# Side-chain changes in a nanobody against a Streptomyces DUF2171 domain-containing protein

Target sequence: MAAEQPTMLSHGKLPWPRETLVIDTVSERTGHLVGVIEERTKEGGKVVSRQAFMRPEGGGIEWDVPLERIKRVTEADKA

Starting nanobody, numbered sequentially along the chain: QVQLVETGGGLVQAGGSLRLSCAASGNISSIDIMGWFRQAPGKQRELVAAIFSGGSAKYADSVKGRFTISRDNTKGSVYLQMNSLKPEDTAVYYCAAIVSGGPSDDWDYWGRGTQVTVSS

Structure prediction before any mutation:
């Protein structure tokens, strides 16, 4: 769904310290959490999305997924 | 310790272009994220574009297709090419950086800002 109303970006609070090892529970890809970027409506400040950004182990292009998809490895491993 | 210095602001007619530059100095190898913010009088400061050290970039919807952020990790520089400028782009533009190992949930370092004024 395309966002038709005006929005702005802001920094978002990280749920864990920067560089925490996390896993995307859908793709099972792991990486180090480096940022959260929020999109909010300009009028009313409603959060439209929160995207978590991860750096791959060994470097490379960062990827992002919705924040709710990631978990800290210590919470998600050893199943 | 990182210092950020913006250049390239100025007065331009609507429809025109400007290129902002931000030079980082100090411990530039620690910089993970660089970005451009802007703040117009009476408005909240907003993130315009951000770029990660690996090259991933995100843009505010209001500038997509018109602005391009780029980064030179070896120089510690970040740039904002602003095309098709509109009066609503008028603001002070700030360069900002997040460094690795920082405890902050906010951006760690900020430049002093450069004024961009777009006249109709």
């Amino acid at each position: 769904m395309a966002a038709e109303q005006p929005t702005m970006l802001s920094h978002g609070k990280l749920p864990w310290p920067r560089e925490t090892l996390v896993i995307d529970t859908v793709s099972e890809r792991t990486g180090h959490l480096v940022g959260v970027i929020e999109e909010r409506t300009k009028e009313g400040g409603k959060v439209v999305s929160r995207q978590a950004f991860m750096r791959p182990e060994g470097g490379g292009i960062e990827w992002d997924v919705p924040l709710e998809r990631i978990k800290r490895v210590t919470e998600a491993d050893k199943a | 310790q990182v210092q950020l210095v913006e250049t390239g602001g100025g007065l331009v007619q609507a429809g025109g272009s400007l290129r902002l530059s931000c030079a980082a100095s100090g411990n530039i190898s620690s910089i993970d994220i660089m970005g451009w913010f802007r703040q117009a009088p009476g408005k909240q400061r907003e993130l315009v574009a951000a770029i990660f050290s690996g090259g991933s970039a995100k843009y505010a919807d209001s500038v997509k297709g018109r602005f391009t952020i780029s980064r030179d990790n070896t120089k510690g520089s970040v740039y904002l090419q602003m095309n098709s400028l509109k009066p609503e782009d008028t603001a002070v533009y700030y360069c900002a950086a997040i460094v690795s190992g920082g405890p902050s949930d906010d951006w760690d370092y900020w430049g002093r800002g450069t004024q961009v004024t777009v006249s109709s």

All structures and outcomes below are computed predictions, and real binding may differ.

## 1. F52->H, S53->P and K58->V

In the binder's CDR2, F52 lay against target V34, I37, F53 and E62, and S53 hydrogen-bonded to E62. Binder K58 met target I37 and F53 and formed a salt bridge with D64. Upon the three changes, the complex was predicted to form far less readily, and the starting sequence remained the working design. No reliable pose emerged. A more polar ring, a constrained backbone or the lost charge could each have contributed.

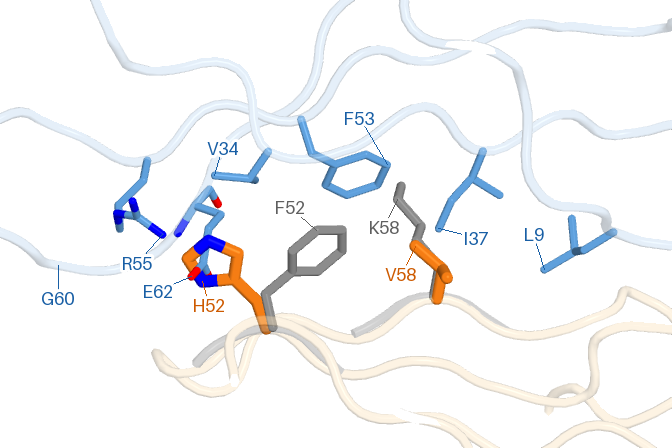
F52->H and K58->V on the earlier pose near target V34, I37, F53 and E62, with old side chains gray, new ones orange and target residues blue. In every panel, a dashed line is a polar contact in that particular model; the text goes by what most predictions agree on, which may be fewer bonds.

## 2. F52->L and S104->N

Binder F52 covered the largely nonpolar patch around target V34, I37 and F53, while S104 in CDR3 had no stable contact. This variant's engagement with the target likely faded, and it was set aside. Its placement was uncertain. Losing the ring was a plausible cause, though the two changes were not separated here.

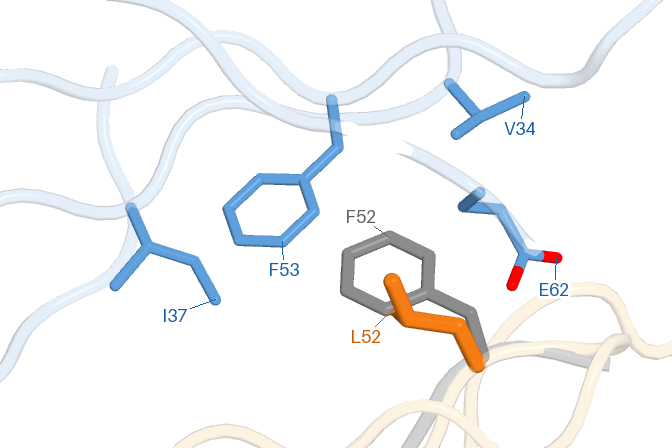
F52->L on the earlier pose, with target V34, I37, F53 and E62.

## 3. S56->A

S56, in the binder's CDR2, rested on target E62 and hydrogen-bonded to it through the backbone. The modelled interaction gained strength, and the variant became the working design. A56 kept both contacts and also reached target F53, while binder F52 added target G35. The hydrogen bond needed no hydroxyl, and a methyl group probably suited the neighboring aromatic ring better.

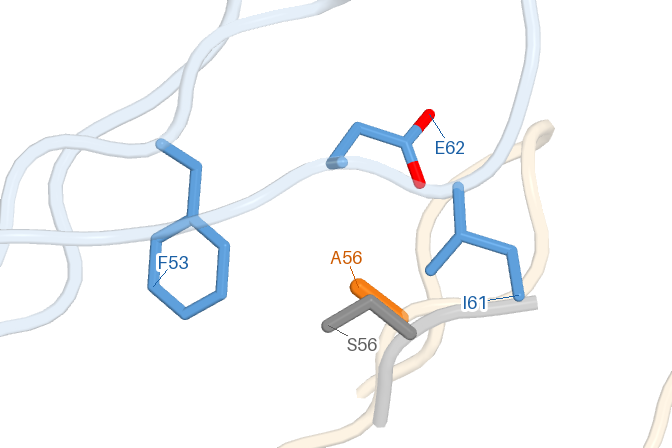
S56->A beside target F53, I61 and E62.

## 4. F52->T

The ring of binder F52 now spanned target V34, G35, I37, F53 and E62. With threonine there, the complex was predicted to form much less readily, and F52 was retained. No dependable pose was found, probably because a short, partly polar side chain could not cover the patch.

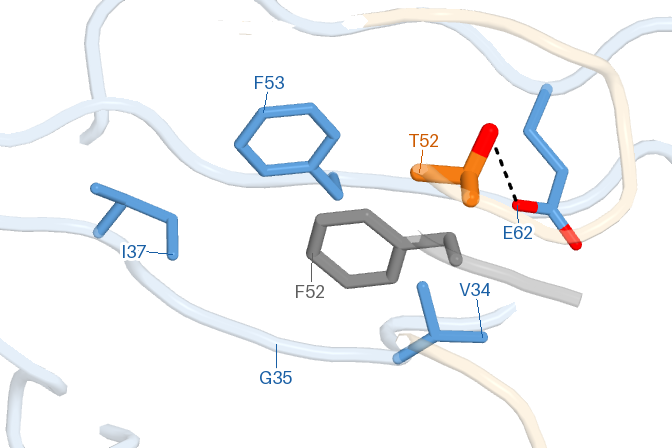
F52->T with target V34, G35, I37, F53 and E62.

## 5. F52->V

Valine, shaped like threonine but wholly nonpolar, replaced the same binder ring over target V34, I37 and F53. Engagement likely faded sharply, and the change was dropped. The pose was again unresolved, suggesting that nonpolar character could not make up for lost size and shape.

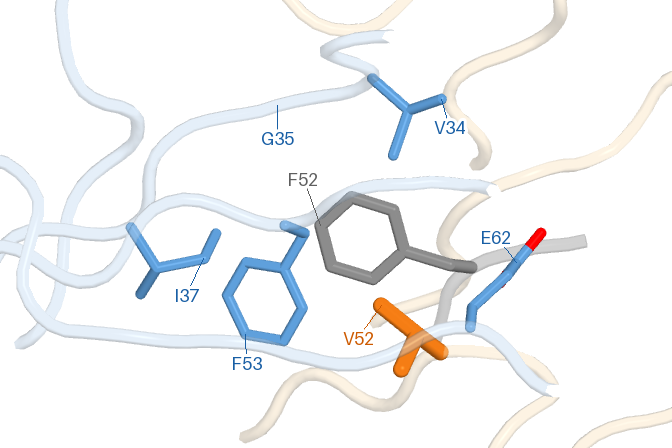
F52->V with target V34, G35, I37, F53 and E62.

## 6. S53->G, G55->Q and A56->V

Binder S53 grazed target E62, while G55 and A56 made backbone hydrogen bonds to it; A56 also met target F53. The predicted interaction lost considerable strength against the working design, which stayed in place.

G53 gained a backbone bond to E62, but Q55 lay against target I61 instead, and V56 had no lasting contact. Binder F52 lost target G35 and I37, and binder D32 switched its salt bridge from target R18 to R55. Bulkier side chains may have displaced the CDR2 turn, although no single change could be blamed.

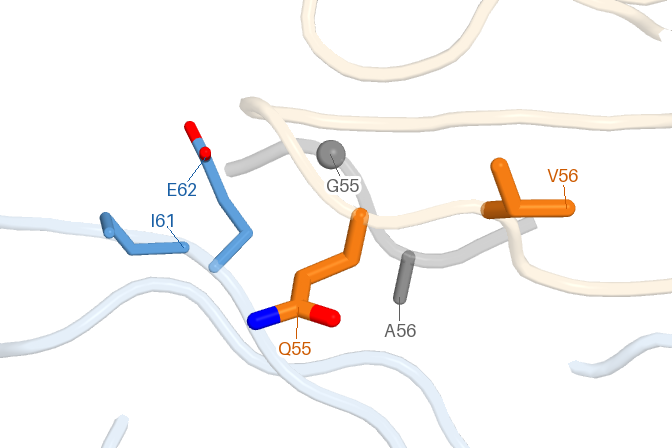
A56->V and G55->Q near target I61 and E62, with the old binder laid onto the new pose.

## 7. F52->Y

This change added a hydroxyl to the binder ring that contacted target V34, G35, I37, F53 and E62. The complex was expected to form far less readily, and phenylalanine stayed. Y52 kept all those contacts except I37. That small difference hardly explained so large an effect; the hydroxyl may have been costly to accommodate against a nonpolar surface.

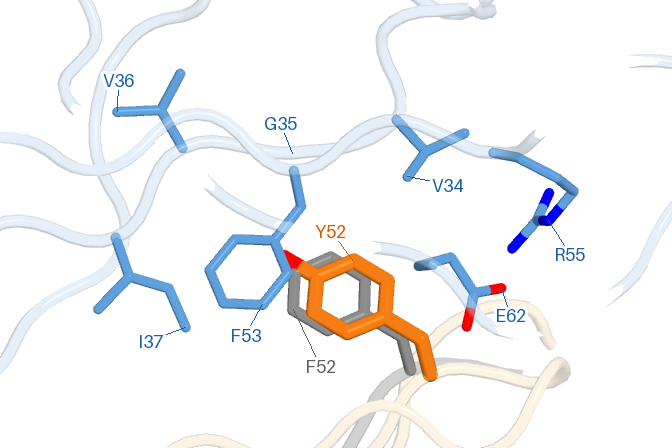
F52->Y among target V34, G35, I37, F53, R55 and E62.

## 8. F52->A

Alanine reduced binder F52, the cover over target V34, I37 and F53, to a methyl group. Engagement likely fell steeply, and the variant was discarded. It had no convincing pose, consistent with the ring serving as an anchor.

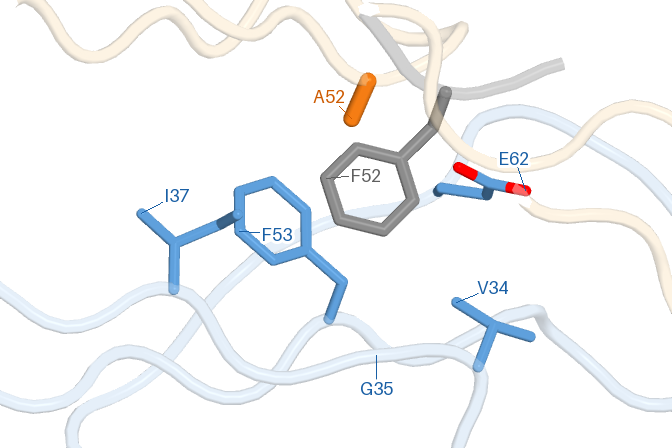
F52->A with target V34, G35, I37, F53 and E62.

## 9. F52->L

Leucine was now the sole change, replacing the binder ring that stretched from target V34 to E62. The computed interaction lost much of its strength, so the working design stood. L52 held target F53 and E62 but not V34, G35 or I37. Binder K58 picked up target I37, F53 and a salt bridge to D64, which did not compensate. A branched side chain apparently covered less of the patch than a flat ring.

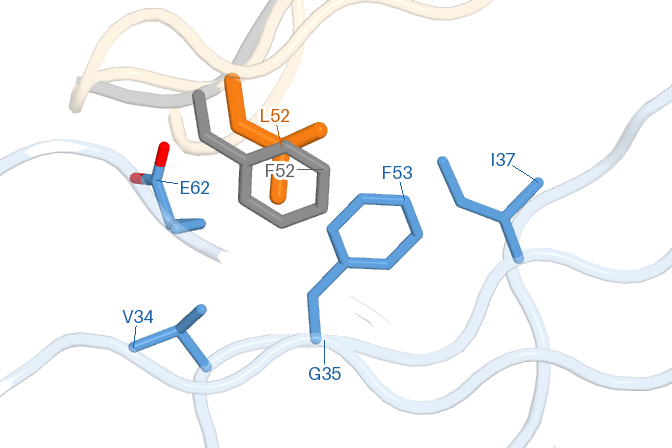
F52->L with target V34, G35, I37, F53 and E62.

## 10. S100->K

S100, in the binder's CDR3, had no consistent partner on the target. Upon S100->K, the complex was predicted to form more readily, and the change was carried forward. K100 had no regular contact either. Elsewhere, binder D32 gained a salt bridge to target R55 and binder W107 met target H11, while F52 lost target I37. The benefit may have been indirect, through loop conformation or overall charge.

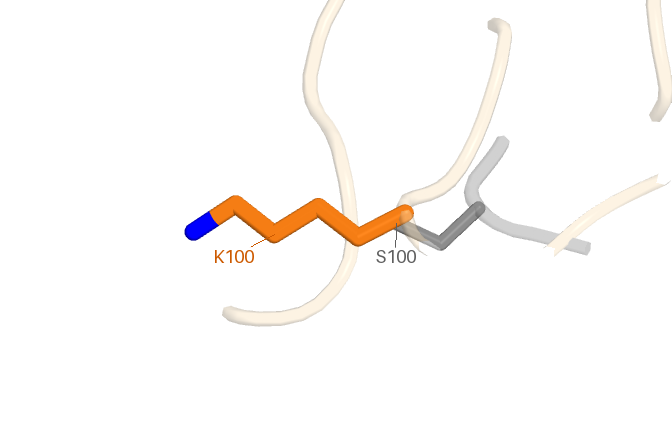
S100->K, with no target residue near enough to draw.

## 11. Y59->F

Binder Y59, at the end of CDR2, only brushed target L9. Engagement likely remained steady, and the working design kept tyrosine. F59 brushed L9 in the same way, suggesting that the hydroxyl contributed little.

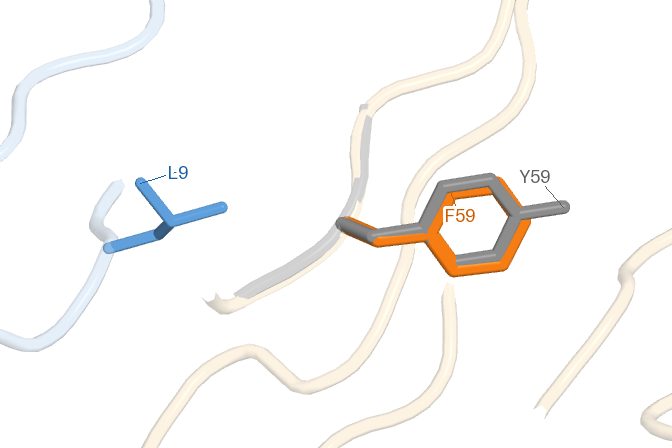
Y59->F beside target L9.

## 12. F52->I, G54->Y and W107->N

Binder F52 sat on target V34, G35, F53 and E62, and G54 made a backbone hydrogen bond to E62. W107, in CDR3, leaned on target H11. The modelled interaction weakened greatly, and none of the changes was kept. No trustworthy pose remained. Three contact points had been altered together, so their individual costs were unknown.

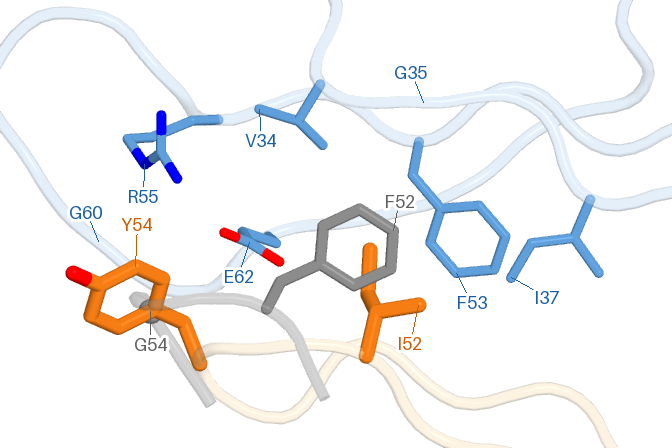
F52->I and G54->Y near target V34, G35, F53, R55 and E62.

## 13. D32->L and F52->Y

D32, in the binder's CDR1, formed a salt bridge with target R55 but lay near the like-charged E19. Binder F52 touched target V34, G35, F53 and E62. With both changes, the complex was predicted to form far less readily, and the pair was rejected.

Y52 kept the ring's contacts, L32 merely skimmed target R18 and E19, and binder S53 lost a hydrogen bond to R55. Losing these links to R55 may have hurt, but tyrosine alone had already been very unfavorable.

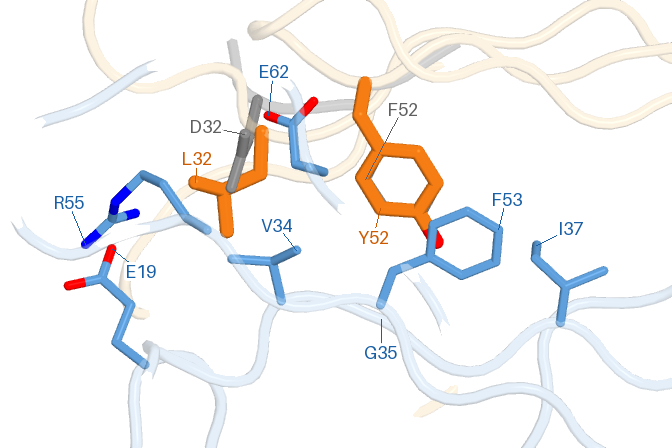
F52->Y and D32->L with target E19, V34, F53, R55 and E62.

## 14. P103->D

P103, in the binder's CDR3, made marginal contact with target R18. Engagement was likely unchanged, and proline was retained. D103 found no steady partner, so a negative charge near an arginine did not by itself yield a salt bridge.

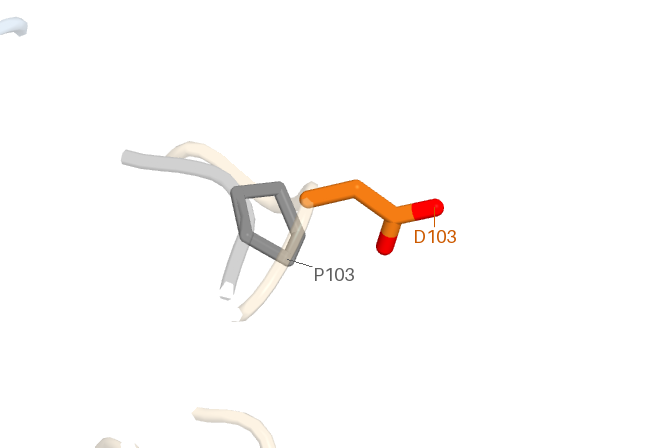
P103->D, with no target residue within drawing range.

## 15. I33->L and S53->Q

Binder I33, in CDR1, lightly touched target H11 and V34, and binder S53 hydrogen-bonded to target R55. The predicted interaction gained strength, and both changes entered the working design.

L33 only grazed H11, and Q53 grazed target R55 and E62. Binder F52 regained target I37 and binder D105 met target K13, while framework E46 lost target M8. The new side chains' own contacts did not explain the gain; one or both may have helped seat the neighboring loops.

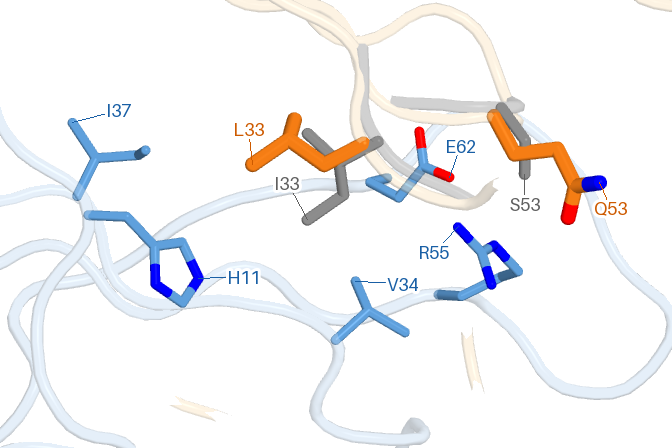
S53->Q and I33->L with target H11, V34, I37, R55 and E62.

## 16. F52->L

Leucine was tested in this new background, where binder F52 again reached target V34, G35, I37, F53 and E62. The complex was expected to form less readily, and F52 stayed.

L52 kept only F53 and E62, and the pose shifted. Binder G55 lost its bond to E62, A56 left F53, and E46 lost a salt bridge to target K42. Binder D32, E46 and L47 gained contacts with target V34, M8 and L9, respectively. The ring thus seemed to help position the whole CDR2 turn.

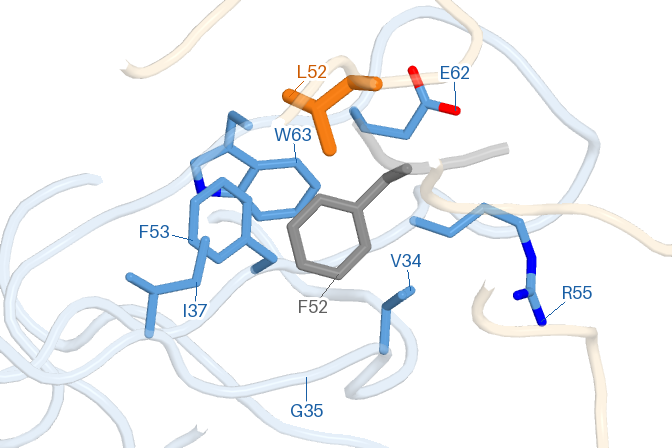
F52->L among target V34, G35, I37, F53, R55 and E62.

## 17. I98->V

I98, in the binder's CDR3, rested against target H11. With valine, engagement likely faded, and isoleucine was kept. V98 still touched H11, so the contacts offered no clear cause; one fewer carbon may have loosened the fit.

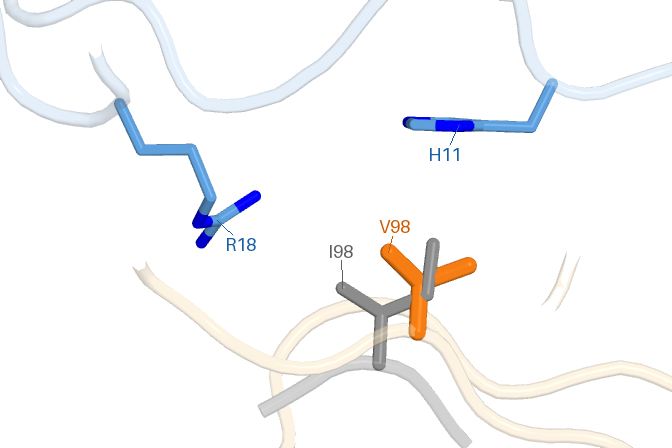
I98->V near target H11 and R18.

## 18. S104->K

Binder S104 lay at the fringe of target R18. The computed interaction held about the same strength, and the change was not adopted. K104 had no persistent contact. Binder K100 and D105 formed salt bridges with target E19 and R18, respectively, while D105 left target K13, a rearrangement with no evident net benefit.

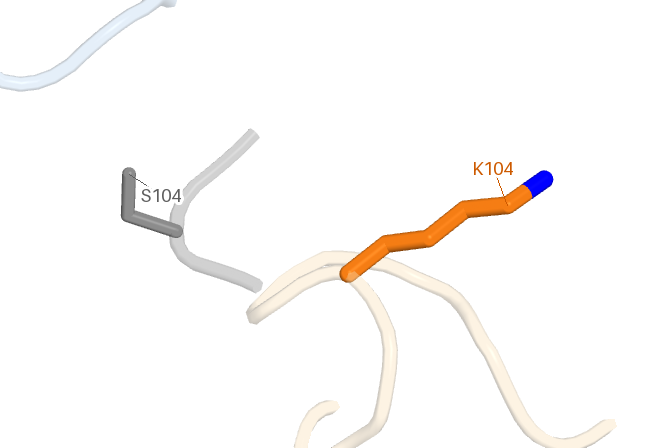
S104->K, with the old binder laid onto the new pose and no target residue close enough to draw.

## 19. D32->E, G102->S and W107->F

Binder D32 paired with target R55 near E19, G102 in CDR3 had no stable contact, and W107 lay on target H11. Upon these changes, the complex was predicted to form more readily, and all three were kept.

E32 retained the salt bridge and added contacts with target R18 and V34, though it lay near the negative charges of both E19 and E62. F107 still met H11, and S102 remained without a partner. Binder D105 exchanged target K13 for a salt bridge with R18, and K100 approached the like-charged R55. Glutamate's longer reach may have helped, but its effect was not isolated.

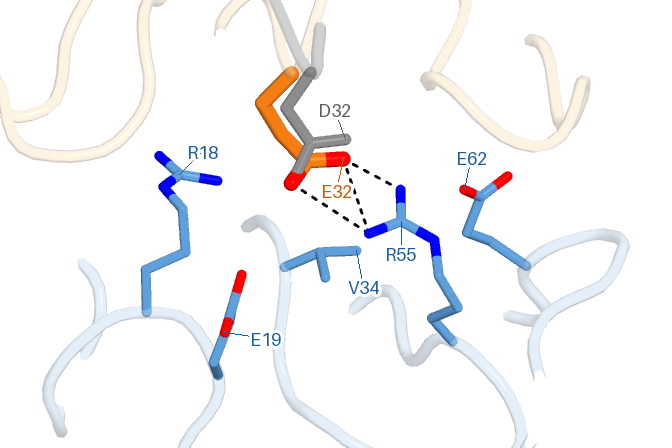
D32->E with target R18, E19, V34, R55 and E62.

## The final design and what the target favors

The last variant was the best overall, with a confidently modelled interface and far stronger predicted binding than the starting nanobody. It carried D32->E, I33->L, S53->Q, S56->A, S100->K, G102->S and W107->F.

Final sequence: QVQLVETGGGLVQAGGSLRLSCAASGNISSIELMGWFRQAPGKQRELVAAIFQGGAAKYADSVKGRFTISRDNTKGSVYLQMNSLKPEDTAVYYCAAIVKGSPSDDFDYWGRGTQVTVSS

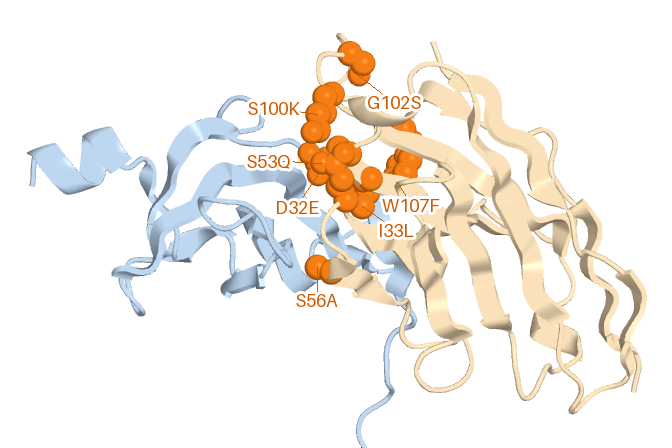
The final complex, with the target pale blue, the binder pale orange and side chains that differ from the start as orange spheres.

Above all, the predictions favored phenylalanine at binder position 52, lying across target V34, G35, I37, F53 and E62. Beside it, they favored a compact turn of G54, G55 and A56, with backbone hydrogen bonds to target E62 and the alanine against target F53.

Around this core, the favored design placed an acidic residue at binder position 32 opposite target R55, and D105 opposite target R18. Target H11 was met by binder I98, a hydrogen bond from D106 and an aromatic ring at 107. Lysine was preferred to serine at binder position 100, for unclear reasons. Framework residues Q44, E46, L47 and A60 lay along target M8 to S10, but were never varied.

The changes tried at binder positions 59, 103 and 104 offered no predicted gain. The predictions argued against replacing F52, even with tyrosine or leucine, against shortening I98 and, less certainly, against adding bulk at positions 54 to 56.